# A helical minibinder on an ABM domain

The binder covers a surface where the target's strands run alongside its helices, with exposed hydrophobic side chains in the middle and charged ones around the rim. The target is an ABM domain-containing protein from Ustilaginaceae, and the binder is a 68-residue minibinder that meets it with its second helix.

Target sequence: MINLVYTLGIQAKRAAEADKIIEMLKRVAARANSDEEPDCHGYIPGRSRDDPNTTIVFEQYDNKGSDVATQKHRAGEDFQALMAQAKGLTTSIDMKFFDHV

Starting binder: SLSEEQKKQLQEIGEEYVEKVEKAVEEYLEAAKNAGDDDSKKVALARFKLQLDVEFMRMLIQVDNVLN

In silico complex, binder last:
Amino acid sequence: MINLVYTLGIQAKRAAEADKIIEMLKRVAARANSDEEPDCHGYIPGRSRDDPNTTIVFEQYDNKGSDVATQKHRAGEDFQALMAQAKGLTTSIDMKFFDHV
Amino acid sequence: SLSEEQKKQLQEIGEEYVEKVEKAVEEYLEAAKNAGDDDSKKVALARFKLQLDVEFMRMLIQVDNVLN
């Protein structure tokens, strides 16, 4: 049962930095949507058509009332590489929680 | 050495971070208090941990922008 739904909004400094973020997000999403993260039911990055510096990731997990799914996601090498570079590539991040309907 | 403007910006970033953490704690305590079962309590805790991680990273981004 999907019980953890959220978006992560990412504002890049410039379009080139957004390109780097998206390149890394593609690898993060490939793992998240694979059998390596069985509790992840969707990891969907999108780039804004109106502002190419803006990216959003829509994320869905079956966390079964725990943080095991998100801990596994954050342990990935590509995720950790993105987080290590994020402060040099971004001007802001934002997270919003949703209820699954 | 840091400029006076950089010192002010860092102080403001720190104050905002503390405020965001305090709000996240309050939201967690309210969600946990209102949770009707163990799964709801665990989801509240997972959301709280995620919020703290995001607020910490956001603070690091703001600090980097001031120093670099």
């Amino acid at each position: 049962m999907i019980n953890l739904v959220y978006t992560l909004g990412i504002q890049a400094k410039r379009a080139a930095e957004a390109d780097k973020i998206i390149e890394m997000l593609k690898r993060v999403a490939a793992r998240a949507n694979s059998d390596e993260e069985p509790d992840c039911h969707g990891y969907i990055p999108g780039r804004s058509r109106d502002d190419p510096n803006t990216t959003i990731v829509f994320e869905q997990y079956d966390n079964k009332g725990s943080d095991v799914a998100t801990q596994k996601h954050r342990a990935g090498e590509d995720f950790q590489a993105l987080m290590a570079q994020a402060k040099g590539l971004t001007t802001s991040i934002d997270m919003k929680f949703f209820d699954h309907v | 050495s840091l400029s006076e403007e950089q010192k002010k910006q860092l102080q403001e970033i720190g104050e905002e971070y503390v405020e965001k953490v305090e709000k996240a704690v309050e939201e967690y305590l309210e969600a946990a208090k209102n949770a009707g079962d163990d799964d709801s309590k665990k989801v509240a805790l997972a959301r709280f941990k995620l919020q703290l991680d995001v607020e910490f990273m956001r603070m690091l981004i703001q600090v980097d922008n001031v120093l670099n």

The structures here are computed, and every verdict on binding comes from a modelled interface rather than a measurement. Each step edits the binder and is compared with the running best, initially the starting design.

## The first helix and the rim

Step 1. Is binding preserved, improved or reduced by changing glutamine 11 to arginine?

Prediction: Greatly reduced. The binder's Gln11 sits in the first helix with no consistent target contact, yet the arginine variant cannot be placed reliably on the target. The contacts do not explain this.

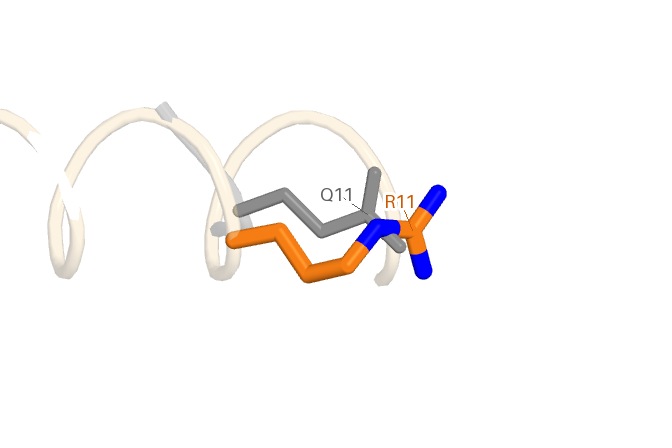
Glutamine 11 to arginine, overlaid on the earlier pose, with the old side chain gray, the new one orange, and no target residue (blue in these close-ups) near enough to draw. In every panel, a dashed line is a polar contact in that particular model; some don't hold up in repeat predictions, and the text doesn't count them.

Step 2. What is the binding consequence of lysine 42 to valine?

Prediction: Essentially unaltered binding. The lysine rests against the target's Gly65, whereas valine only grazes Asn63, Lys64, Ser66 and Asp67. The binder's Ala46 picks up the target's Ser66. This rim position seems to contribute little, and the starting design stays.

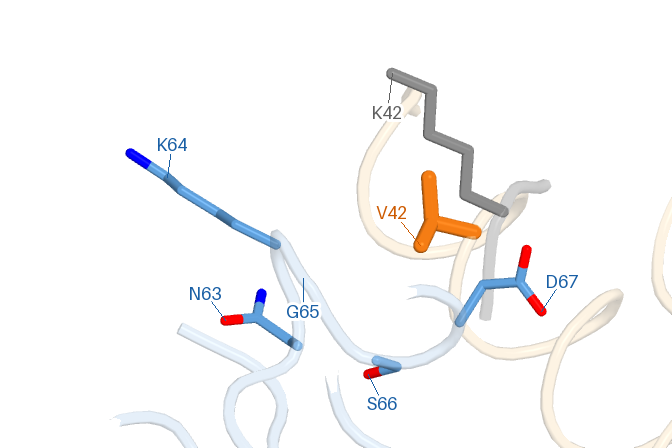
Lysine 42 to valine, beside target residues Asn63 through Asp67.

## The far end of the binding helix

Step 3. Is methionine 57 to tyrosine, with aspartate 64 to arginine, enhancing, neutral or detrimental?

Prediction: Strongly detrimental. Met57 lies against the target's Met83 and Ile93, and Asp64 against its Lys87. The variant has no dependable binding arrangement. A rigid ring may fit badly, or arginine may repel the lysine; the pair cannot separate these possibilities.

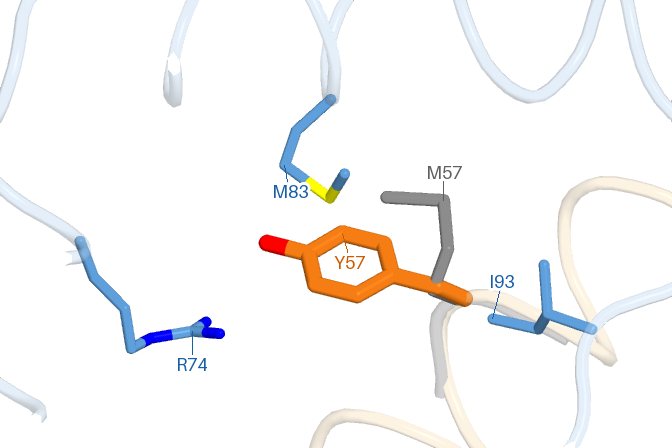
Methionine 57 to tyrosine, overlaid on the earlier pose near target Arg74, Met83 and Ile93.

Step 4. After arginine 58 to lysine and aspartate 64 to histidine, how well does the binder bind?

Prediction: Probably far less well than before. Arg58 touches the target's Ile93, and Asp64 offers a negative charge beside its Lys87. With both replaced, the binder's placement becomes uncertain. Losing the acid is a possible cause, but neither edit is isolated.

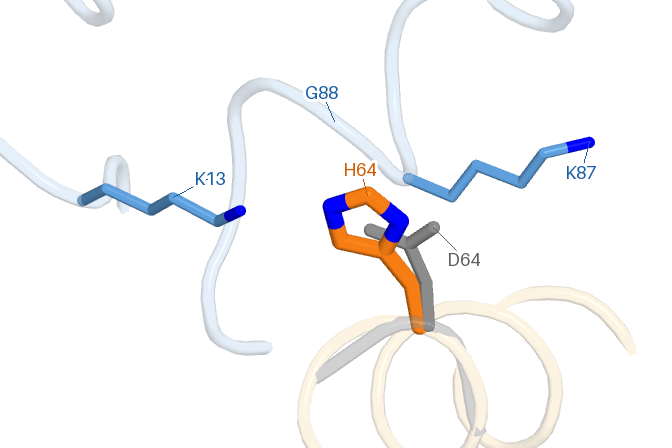
Aspartate 64 to histidine, overlaid on the earlier pose near target Lys13, Lys87 and Gly88.

## The centre and its neighbours

Step 5. Should leucine 50 to valine, with valine 54 to phenylalanine, bind worse than the running best?

Prediction: No, it should bind better. Val50 gives up the target's Leu4 but keeps Tyr6, Thr70, Met95 and Phe97. Phe54 retains the target's Ile93 and Met95 and also reaches Leu8 and Asp94, plausibly covering more hydrophobic surface. The binder's Asn65 gains a hydrogen bond to the backbone of target Thr91, while its Lys42 leaves target Gly65. Both edits are carried forward as the running best.

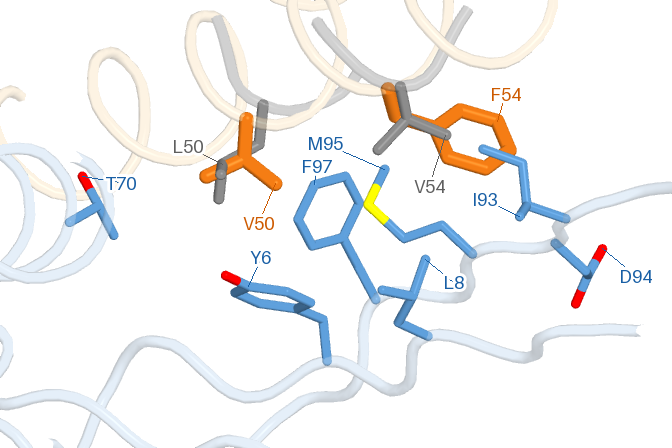
Leucine 50 to valine and valine 54 to phenylalanine, with target Tyr6, Leu8, Ile93, Met95 and Phe97.

Step 6. Is binding preserved, improved or reduced by alanine 46 to tyrosine plus arginine 47 to tryptophan?

Prediction: Sharply reduced. Ala46 sits against the target's Ser66 and Asp67. Arg47 lies along the target's Leu4 and Phe97, hydrogen bonds to the Phe98 backbone and forms a salt bridge with Asp99. No convincing complex emerges with the two rings, perhaps through crowding or loss of the charge pair.

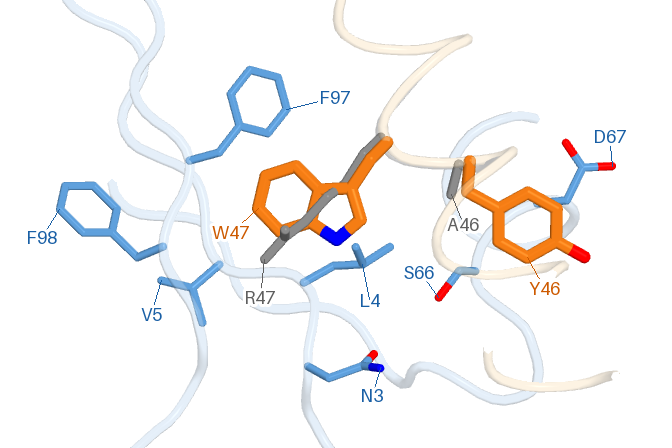
Alanine 46 to tyrosine and arginine 47 to tryptophan, near target Leu4, Ser66, Asp67 and Phe97.

Step 7. How does glutamine 51 to threonine, with phenylalanine 54 to histidine, affect binding?

Prediction: Much weaker binding. Gln51 touches the target's Met95 and Phe97, next to the patch under Phe54. The variant finds no reliable placement. Histidine's polar ring may suit the target's Leu8 and Ile93 poorly, though this step alone cannot assign blame.

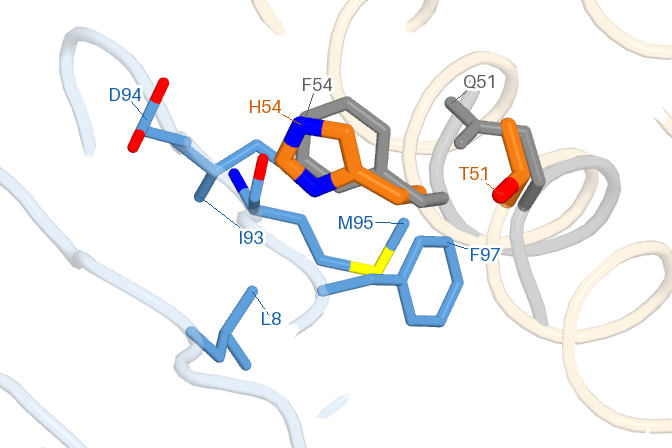
Glutamine 51 to threonine and phenylalanine 54 to histidine, overlaid on the earlier pose near target Leu8, Ile93, Met95 and Phe97.

Step 8. Is lysine 49 to threonine, with valine 50 to leucine, enhancing, neutral or detrimental?

Prediction: Neutral. Lys49's salt bridge to the target's Asp67 disappears, and threonine merely brushes Arg74. Leu50 regains the target's Leu4 but loses Met95. The binder's Lys42 gains a hydrogen bond to the target's backbone as its Arg47 loses one. The salt bridge looks dispensable here, and neither edit is kept.

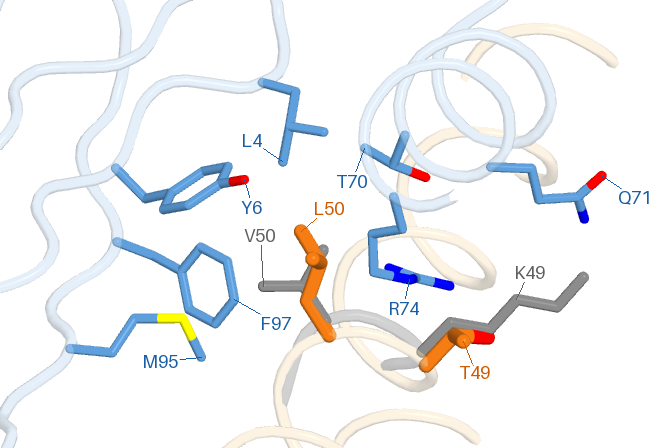
Lysine 49 to threonine and valine 50 to leucine, near target Leu4, Tyr6, Thr70, Arg74 and Phe97.

Step 9. After alanine 46 to glycine and valine 50 to isoleucine, how well does the binder bind?

Prediction: Probably about as well as before. Glycine only skims the target's Ser66, Asp67 and their neighbours, while isoleucine keeps all of valine's partners and adds the target's Leu4. Position 50 apparently accepts several branched hydrophobic side chains. The running best is unchanged.

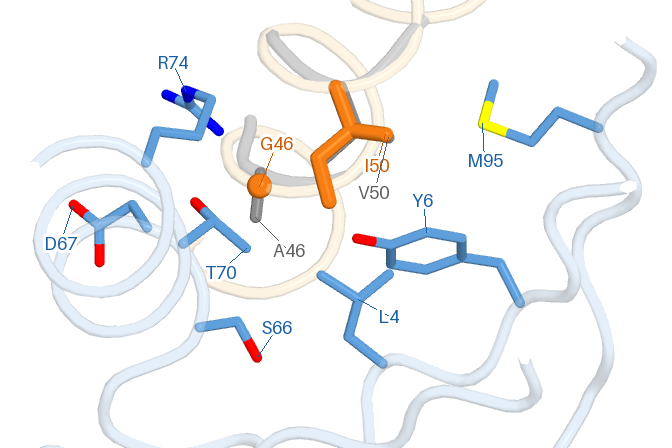
Alanine 46 to glycine and valine 50 to isoleucine, near target Leu4, Tyr6, Ser66, Asp67 and Thr70.

## Along the binding helix

Step 10. Should aspartate 39 to phenylalanine, with isoleucine 61 to alanine, bind worse than the running best?

Prediction: Yes, far worse. Asp39 hardly reaches the target's Asn63 and Lys64, but Ile61 nestles among its Lys87, Thr90, Thr91 and Ile93. The variant cannot be positioned with confidence. Alanine would leave that site underfilled, although the new phenylalanine could also be responsible.

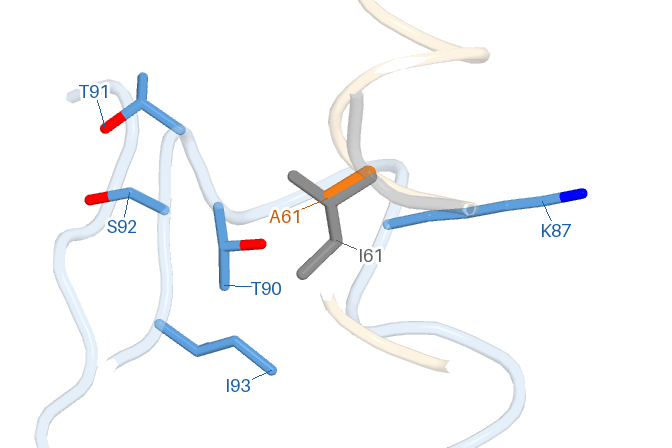
Isoleucine 61 to alanine, overlaid on the earlier pose near target Lys87, Thr90, Thr91 and Ile93.

Step 11. Is binding preserved, improved or reduced by methionine 57 to tyrosine alone?

Prediction: Greatly reduced. As in step 3, no trustworthy complex forms, and here the tyrosine is sufficient by itself. The space beside the target's Met83 and Ile93 seems to suit flexible methionine better than a bulky ring with a hydroxyl.

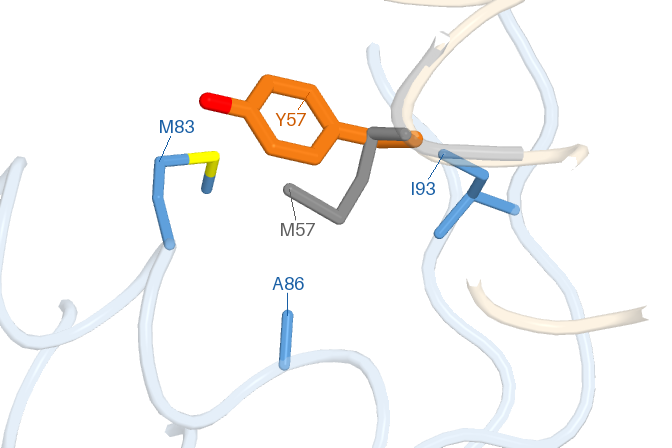
Methionine 57 to tyrosine, overlaid on the earlier pose near target Met83, Ala86 and Ile93.

Step 12. What does glutamine 51 to threonine do to binding on its own?

Prediction: It enhances binding. Glutamine leans on the target's Met95 and Phe97, whereas threonine scarcely meets them. Added contact cannot explain the gain; perhaps withdrawing a polar amide from a hydrophobic surface helps. The result also points to His54 as the problem in step 7. Thr51 joins Val50 and Phe54 in the running best.

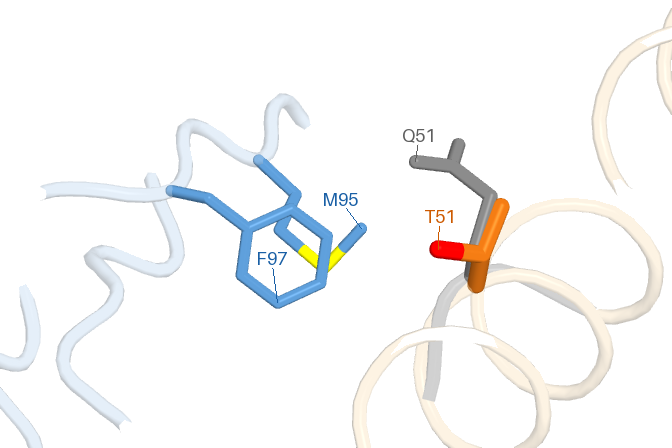
Glutamine 51 to threonine, beside target Met95 and Phe97.

Step 13. Is alanine 46 to leucine enhancing, neutral or detrimental?

Prediction: Detrimental. Leucine keeps alanine's contact with the target's Ser66 and adds Leu4 and Thr70, but the binder's Arg47 loses its salt bridge to target Asp99. Extra bulk may displace that neighbour, which would fit the tolerance of glycine and the setback involving tyrosine.

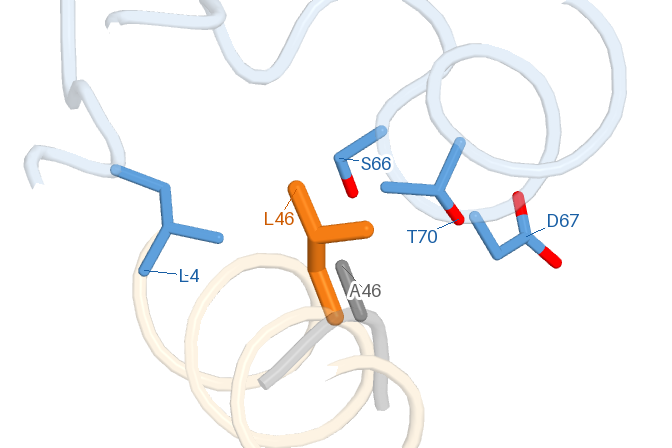
Alanine 46 to leucine, with target Leu4, Ser66, Asp67 and Thr70.

## The hydrophobic patch and its borders

Step 14. After phenylalanine 54 to leucine and aspartate 64 to asparagine, how well does the binder bind?

Prediction: Probably much less well than before. Phe54 spans the target's hydrophobic strands, and Asp64 now forms a salt bridge with its Lys13 while touching Lys87. Neither replacement holds a lasting contact, and the bridge from binder Arg47 to target Asp99 also goes. Losing the ring, the charge or both may be the cause.

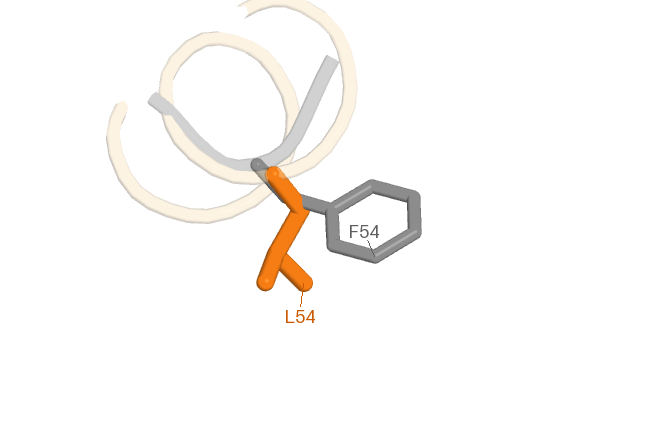
Phenylalanine 54 to leucine, with the old binder overlaid on the new pose and no target residue near enough to draw.

Step 15. Should arginine 47 to leucine, with methionine 57 to valine, bind worse than the running best?

Prediction: Yes, far worse. Leu47 still touches the target's Leu4 and Phe97, and Val57 its Met83 and Ile93; the binder's Ile61 even gains target Ala86. The clear loss is the salt bridge to target Asp99, suggesting that arginine's charge matters, though the shorter valine may share the blame.

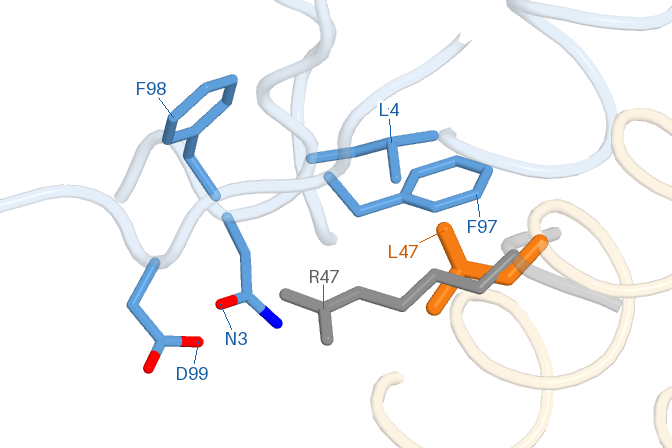
Arginine 47 to leucine, near target Leu4, Phe97, Phe98 and Asp99.

Step 16. Is binding preserved, improved or reduced by phenylalanine 54 to serine plus aspartate 64 to histidine?

Prediction: Sharply reduced. The variant has no credible position on the target. Small, polar serine would uncover the target's Leu8, Ile93 and Met95, and histidine cannot replace an acid beside its Lys13 and Lys87. Either could account for the result.

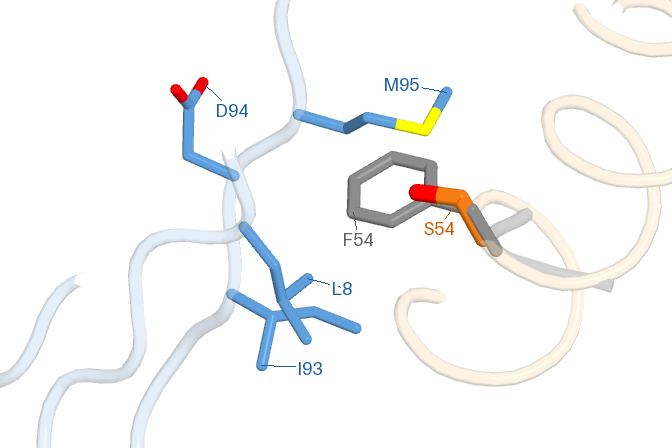
Phenylalanine 54 to serine, overlaid on the earlier pose near target Leu8, Ile93, Asp94 and Met95.

Step 17. What is the binding consequence of lysine 49 to asparagine with valine 50 to leucine?

Prediction: Essentially unaltered binding. Lys49 now only grazes the target's Gln71, while asparagine hydrogen bonds to its Asp67. Leucine meets the same target residues as valine. Both positions again look tolerant, and the running best stays.

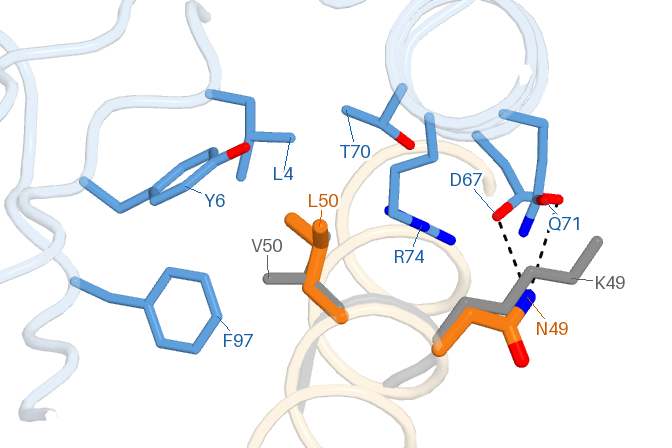
Lysine 49 to asparagine and valine 50 to leucine, near target Tyr6, Asp67, Thr70, Gln71 and Phe97.

Step 18. Is aspartate 39 to threonine, with leucine 60 to tryptophan, enhancing, neutral or detrimental?

Prediction: Strongly detrimental. Asp39 rests on the target's Asn63, and Leu60 just brushes its Lys87. With both changed, no dependable complex appears. Tryptophan may be too bulky, or the aspartate may matter; such light contacts do not settle it.

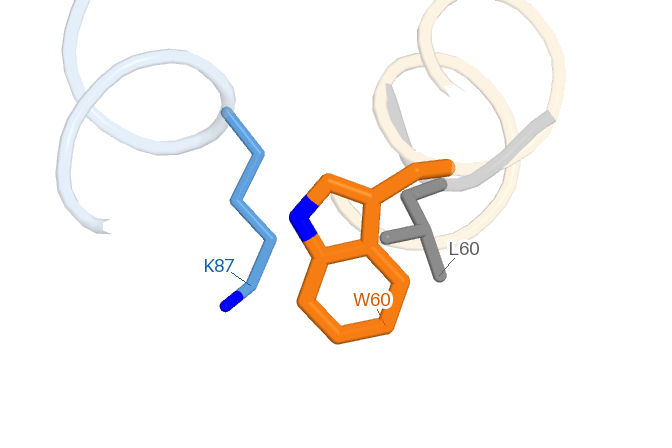
Leucine 60 to tryptophan, overlaid on the earlier pose beside target Lys87.

## What the target wants from a binder

The best design overall comes from step 12 and carries leucine 50 to valine, glutamine 51 to threonine and valine 54 to phenylalanine. It is predicted to bind far better than the start, with a confidently modelled interface.

Final binder: SLSEEQKKQLQEIGEEYVEKVEKAVEEYLEAAKNAGDDDSKKVALARFKVTLDFEFMRMLIQVDNVLN

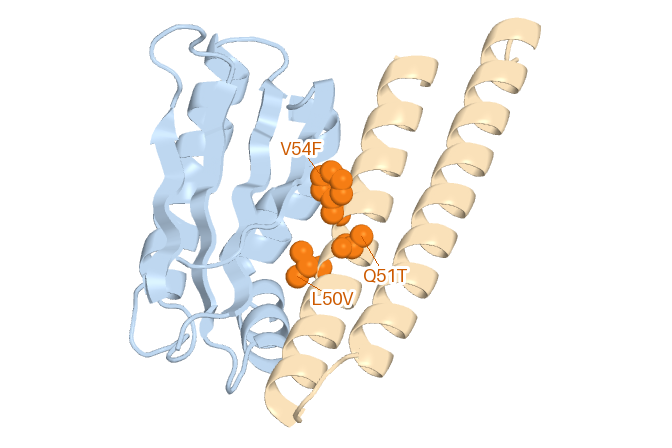
The final complex, with the target pale blue, the binder pale orange and the side chains that differ from the start as orange spheres.

The predictions favor a hydrophobic stripe along the binder's second helix. Phe54 covers the target's Leu8, Ile93 and Met95, with valine, leucine or isoleucine at binder position 50 over target Tyr6 and Phe97. Met57 and Ile61 extend the stripe around the target's Ile93, and the shorter threonine is preferred to glutamine at binder position 51.

Around the stripe, the favored designs keep complementary charges: binder Arg47 with target Asp99, binder Asp64 with target Lys13, and binder Asp53, never edited, with target Arg74. Binder positions 42 and 49 appear forgiving.

The predictions argue against bulk at binder position 46, tyrosine at 57 and arginine at 11. They also discourage polar residues at 54, alanine at 61 and removing the charges at 47 or 64, though that evidence comes only from paired edits.